The target is a DUF4430 domain-containing protein from a candidate division KSB1 bacterium, possibly a single domain of it: MTIRHTRLKWFLSLFFVLLGWSFTAAQTANEVSVTIEIFADSTNHLVATLRVPAGANAREVMDKHFKMDYADFTHRFVSGIAGFKAAAKDRKFWKLEIDGEASKVGIAEVKITKPMRLRWVMASF

The starting binder is a nanobody: QVQLQESGGGLVQPGGSLRLSCAASGSPLSSYIVGWYRQPPGKQREWVATINPSGGIDYADSVKGRFAISRDNAKNTVYLQMNDLKPEDTAVYYCNALKYSKASWGQGTQVTVSS

Residues are numbered sequentially along each chain, not by an antibody scheme. None of these binders has been made or tested, so all structures and outcomes are computed.

The site on the target includes a loop carrying A71, D72, F73 and F77, a stretch from A86 to L96 rich in basic residues, a loop from A102 to G106, and the terminal F125. At the start, binder I33, P53 and Y100 gather around target F77, while binder Y37, N96, L98, A103 and W105 surround target F125.

We begin with three replacements in CDR3: L98M, Y100L and S101V. The predicted hold on the target loosens greatly. Originally, binder L98 lies against target F93 and F125, Y100 against target F77, V105 and G106, and S101 against target A102 and S103. The variant has no reliable placement, and we cannot tell which change is responsible.

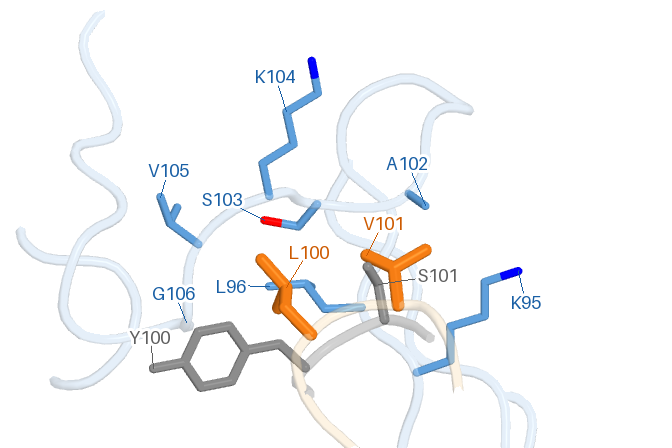
Y100L and S101V, overlaid on the earlier pose near target A102 to G106, with old side chains gray, new ones orange and target residues blue. Each close-up shows one of several predicted models, with close polar atoms joined by dashes; the description keeps to bonds found in a majority of the models.

The Y100A variant is predicted to bind far less tightly than the starting design, still the best so far. Alanine removes the ring that spans target F77, V105 and G106, and no dependable pose emerges. That ring appears to be an anchor.

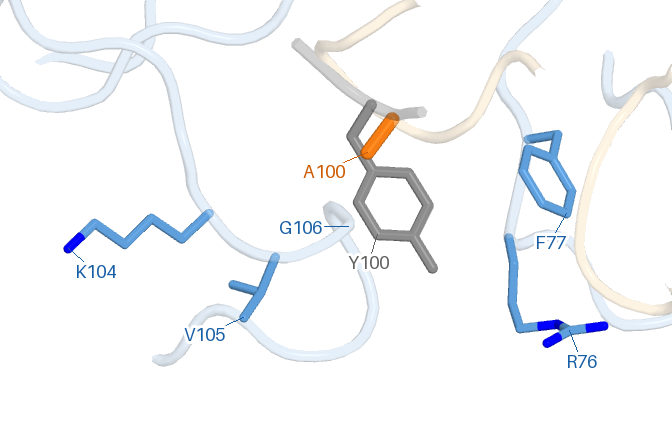
Y100A beside target F77, V105 and G106.

Judged against the start, N52D in CDR2 weakens computed binding. The asparagine grazes target A71 and D72, the aspartate only A71. Binder S54 also trades its hydrogen bond to target D72 for one to the backbone of F73. Repulsion between the two aspartates is a plausible cause.

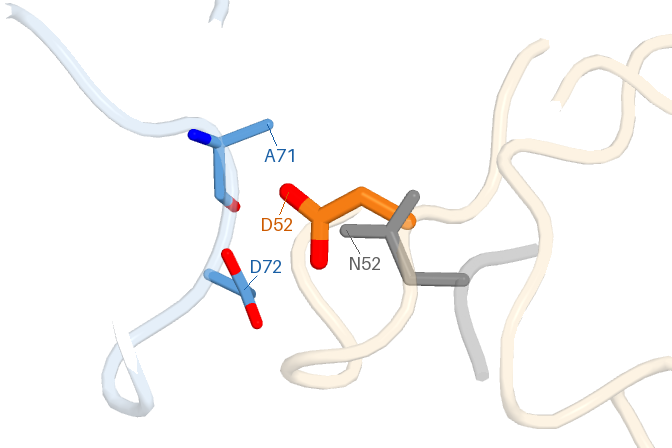
N52D beside target A71 and D72.

With S101I, the modelled grip loosens sharply. Isoleucine still touches target S103 but loses the serine's hydrogen bond to that backbone and its contact with A102. Binder P53 and Y100 both leave target F77 as CDR2 shifts toward target A71. A small polar side chain seems to suit this spot better than a branched hydrocarbon.

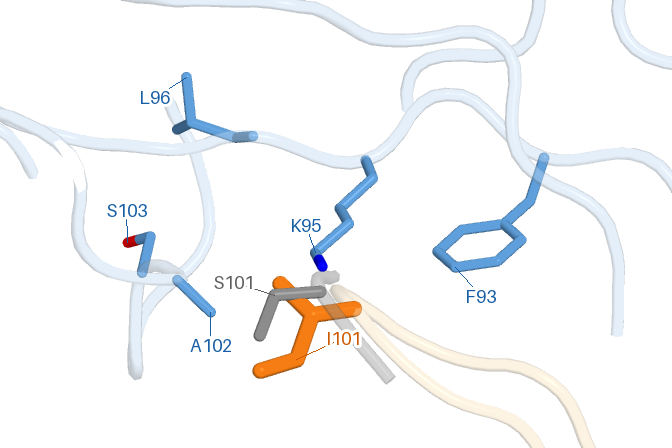
S101I beside target A102 and S103.

The I33M variant, altered in CDR1, is expected to bind about as tightly as the start. Methionine rests on target F77 just as isoleucine does, so one sizeable hydrophobe apparently substitutes for another. We keep isoleucine.

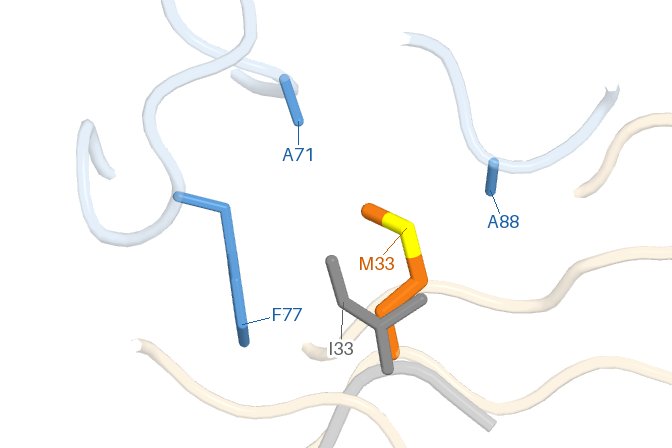
I33M beside target A71, F77 and A88.

Together, S54Y, K99R and Y100L greatly diminish predicted binding. In place of the serine's bond to target D72, Y54 lies against D72, T74 and F77 and hydrogen-bonds to T74 and R76. R99 loses the lysine's faint contacts, L100 reaches only target K104 and V105, and binder S101 loses its bond to target S103. New CDR2 contacts may be unable to repay losses in CDR3, though the effects are not separable.

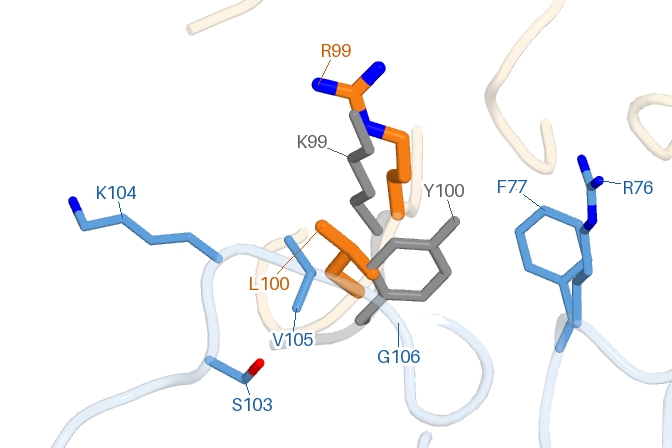
Y100L and K99R near target F77 and S103 to G106.

With I33A, the computed hold loosens. Alanine still meets target F77, and binder L98 now joins it, but Y100 leaves that ring and S54 loses its bond to target D72. Bulk at position 33 probably helps keep these neighbors in place.

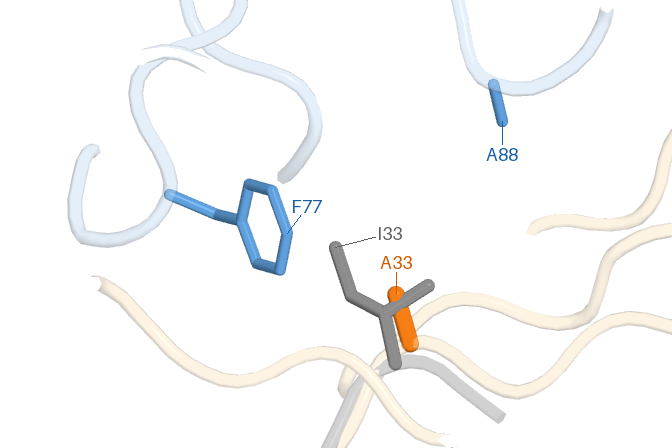
I33A beside target F77 and A88.

The Y100D variant is predicted to bind much more weakly than the start. A short, charged side chain replaces the ring on target F77, V105 and G106, and the binder finds no convincing position. As with alanine, the lost packing is the likely reason.

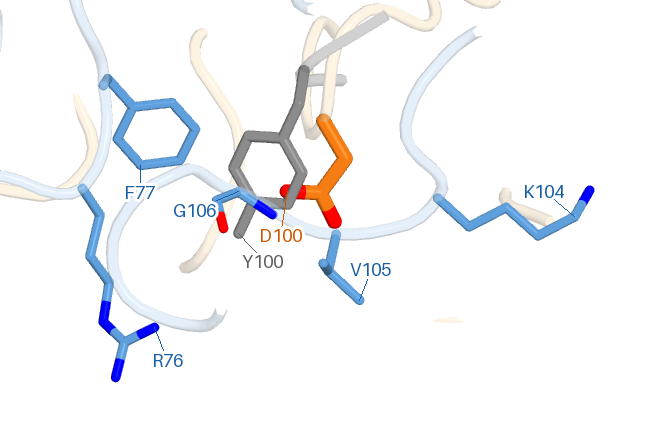
Y100D beside target F77, V105 and G106.

Relative to the start, K102T in CDR3 improves predicted binding. Both side chains only brush target F93, so contacts do not explain the gain. Shedding a positive charge near a basic surface may help. This becomes the best design so far, and T102 is carried forward.

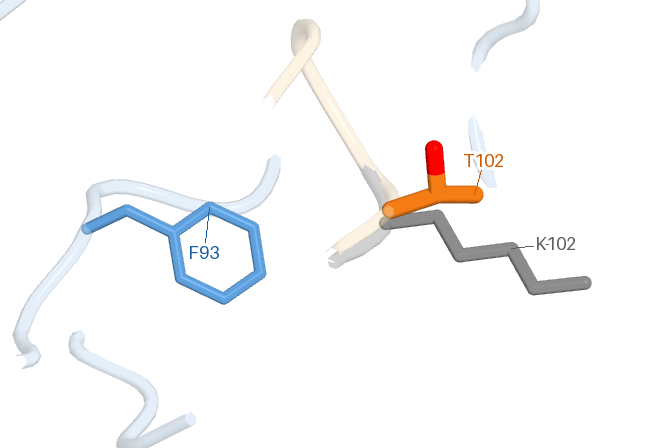
K102T near target F93.

With D58E in CDR2, the modelled hold is essentially unchanged. Neither acid makes lasting contact with the target, and the loss of packing between binder R45 and target R91 appears to cost little. We keep aspartate.

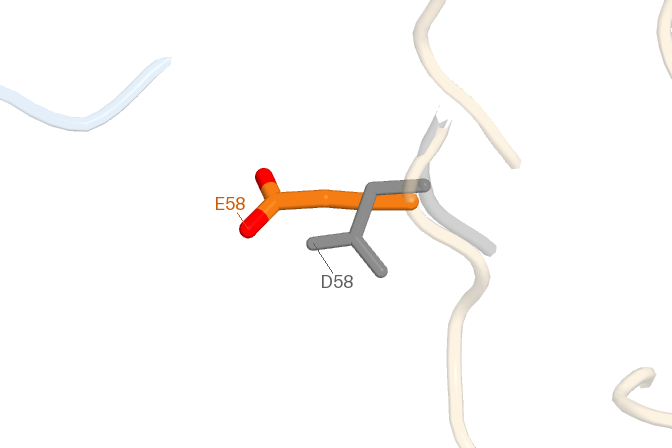
D58E, with no target residue close enough to draw.

The variant with I33A, S54A and Y100K is expected to bind far less tightly than the best design so far. It trims the side chain on target F77, removes the hydroxyl bonded to target D72 and exchanges the tyrosine ring for a charged chain. No credible pose remains, in keeping with the earlier single replacements at 33 and 100.

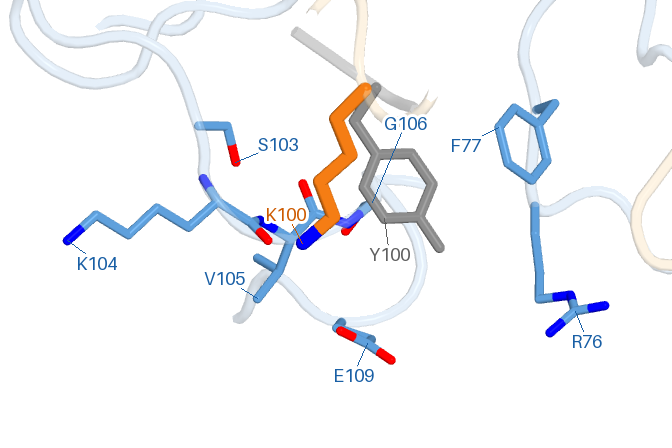
Y100K, overlaid on the earlier pose near target F77 and S103 to G106.

Combining S31G, S54N and N96S greatly reduces computed binding. Binder position 31 barely reaches target F77 either way. N54 hydrogen-bonds to the backbone of target A71, giving up the serine's bond to D72 and its contact with F73. In CDR3, S96 only skims target F125, where asparagine sits snugly. Thinner packing there may contribute, but no replacement is isolated.

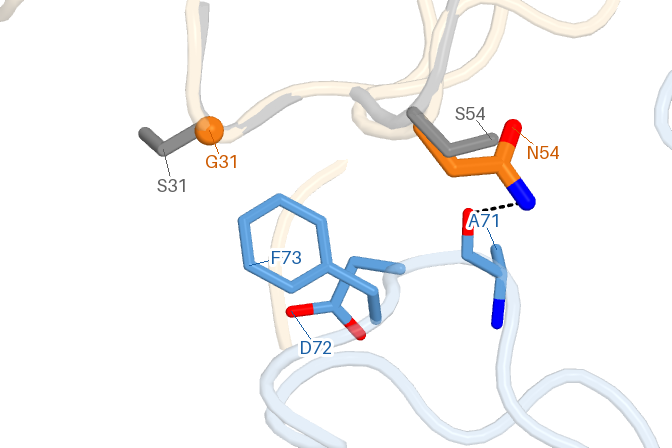
S54N and S31G, with the old binder overlaid on the new pose near target A71, D72 and F73.

With I33R, S54D and L98V, the predicted hold tightens. R33 keeps the contact with target F77, extends to A88 and hydrogen-bonds to the backbone of A86 and K92. Arginine suits this role, with a hydrocarbon stem for packing and a tip that donates hydrogen bonds. D54 stays against target D72 and F73 but bonds to the F73 backbone instead of D72. V98 adds target F77 to F93 and F125, although binder Y100 leaves F77. Binder W47 and T50 also close onto target A88. The gain belongs to the set, and all three are carried forward.

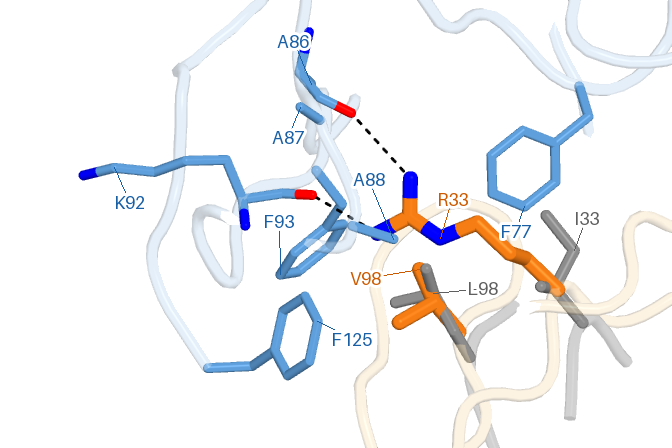
I33R and L98V among target F77, A86, A88, K92, F93 and F125.

The variant with T50S, V98K and T102S is predicted to bind far less tightly than this new best. Binder T50 had rested on target A88, V98 among target F77, F93 and F125, and T102 at the edge of F93. Now no trustworthy pose is found. Burying a charge among phenylalanines is the likeliest problem, though it is not tried alone.

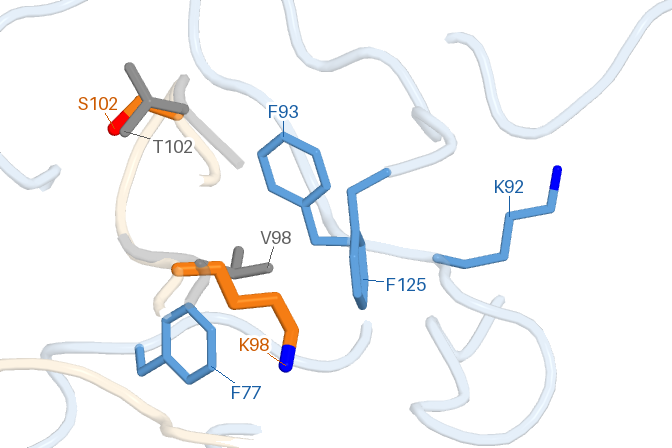
V98K and T102S near target F77, F93 and F125.

Judged against the best design so far, P53L in CDR2 leaves computed binding about the same. Leucine keeps the proline's contact with target F77 and adds R76. The backbone of target L96 changes hydrogen-bond partner from binder S101 to Y100, and binder W105 leaves target R91. These shifts seem to balance, and proline stays.

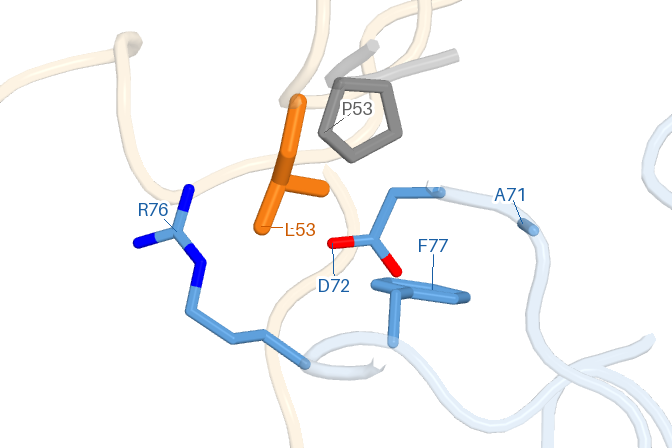
P53L beside target R76 and F77.

With S31Y in CDR1, the predicted hold scarcely changes. Neither residue engages the target steadily, so the added ring seems to have nothing to lean on. The same exchange of partners occurs at target L96, and we keep serine.

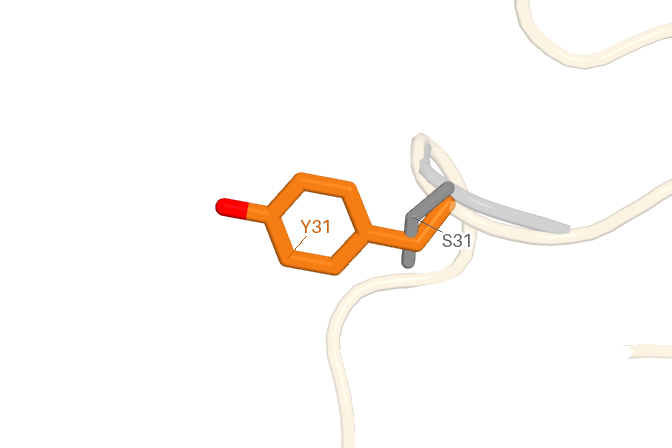
S31Y, with no target residue close enough to draw.

The R33L variant is expected to bind less tightly than the best design so far. Leucine retains target F77 but loses A88 and cannot make the arginine's hydrogen bonds to A86 and K92. Binder W47 also slips off target A88, and S101 loses its bond to target L96. This single replacement supports a role for arginine beyond hydrophobic packing.

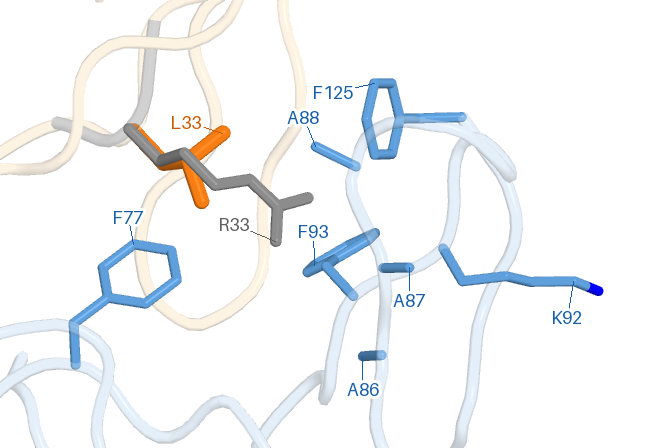
R33L among target F77, A86, A88 and K92.

Against the best design so far, K99D in CDR3 strengthens predicted binding. Lysine grazes target F77, and aspartate grazes F77 and F93, so direct contact explains little. Nearby, binder Y100 gains target S103 and takes over the L96 backbone bond from S101, while binder D54 gains target A71. That exchange at L96 also occurs in neutral designs, so a better charge match with the basic site may matter more. D99 is carried forward.

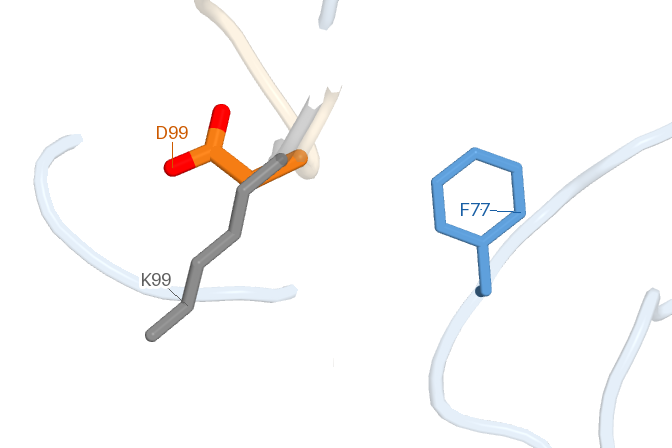
K99D near target F77.

With Y100E, the modelled hold loosens. The tyrosine now lies along target S103 to G106 and hydrogen-bonds to the backbone of K104. Glutamate keeps only the G106 contact and the backbone pairing with target L96. Negative charge evidently does not make up for the ring, and tyrosine stays.

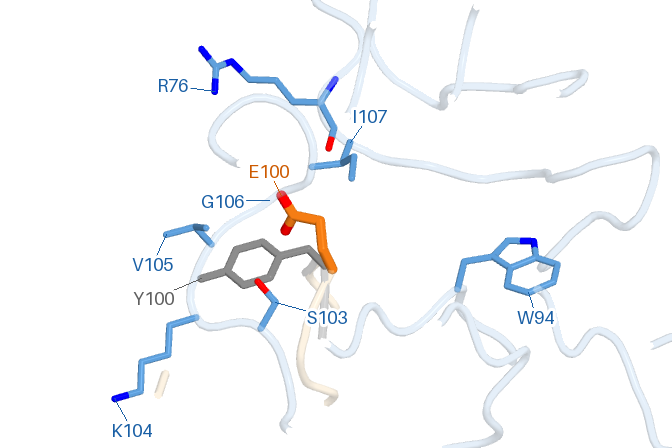
Y100E beside target S103, K104, V105 and G106.

The best design overall carries I33R, S54D, L98V, K99D and K102T. It is predicted to bind far better than the start, with a confidently modelled interface: QVQLQESGGGLVQPGGSLRLSCAASGSPLSSYRVGWYRQPPGKQREWVATINPDGGIDYADSVKGRFAISRDNAKNTVYLQMNDLKPEDTAVYYCNAVDYSTASWGQGTQVTVSS

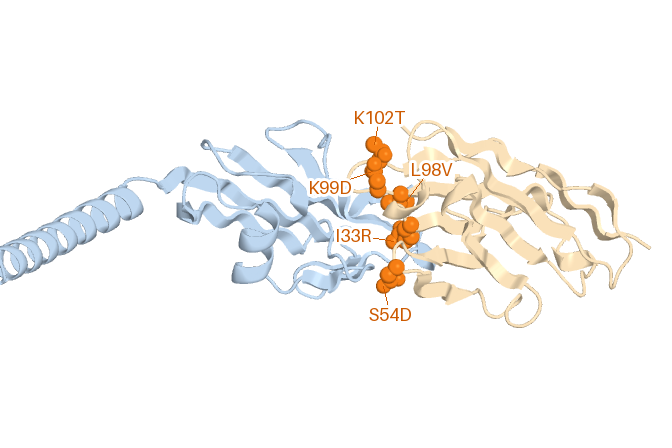
The final complex, with target pale blue, binder pale orange and the side chains that differ from the start as orange spheres.

What does this target want from a binder? The predictions favor tyrosine at binder position 100, lying along target S103 to G106, and a small polar serine at 101. They favor arginine at 33, which packs on target F77 while reaching the backbone of A86 and K92. A compact hydrophobe at 98 fits among target F77, F93 and F125, supported by binder Y37, N96, A103 and W105 around F125 and by W47 and T50 on target A88. At 99 and 102, aspartate and threonine are preferred to lysine. Binder positions 31, 53 and 58 tolerate the replacements tried.

The predictions disfavor losing the ring at 100, alanine at 33, isoleucine at 101 and probably a charge at 98. Acids need careful placement: aspartate helps at 99 and is accommodated at 54, but it is predicted to weaken binding at 52 and 100.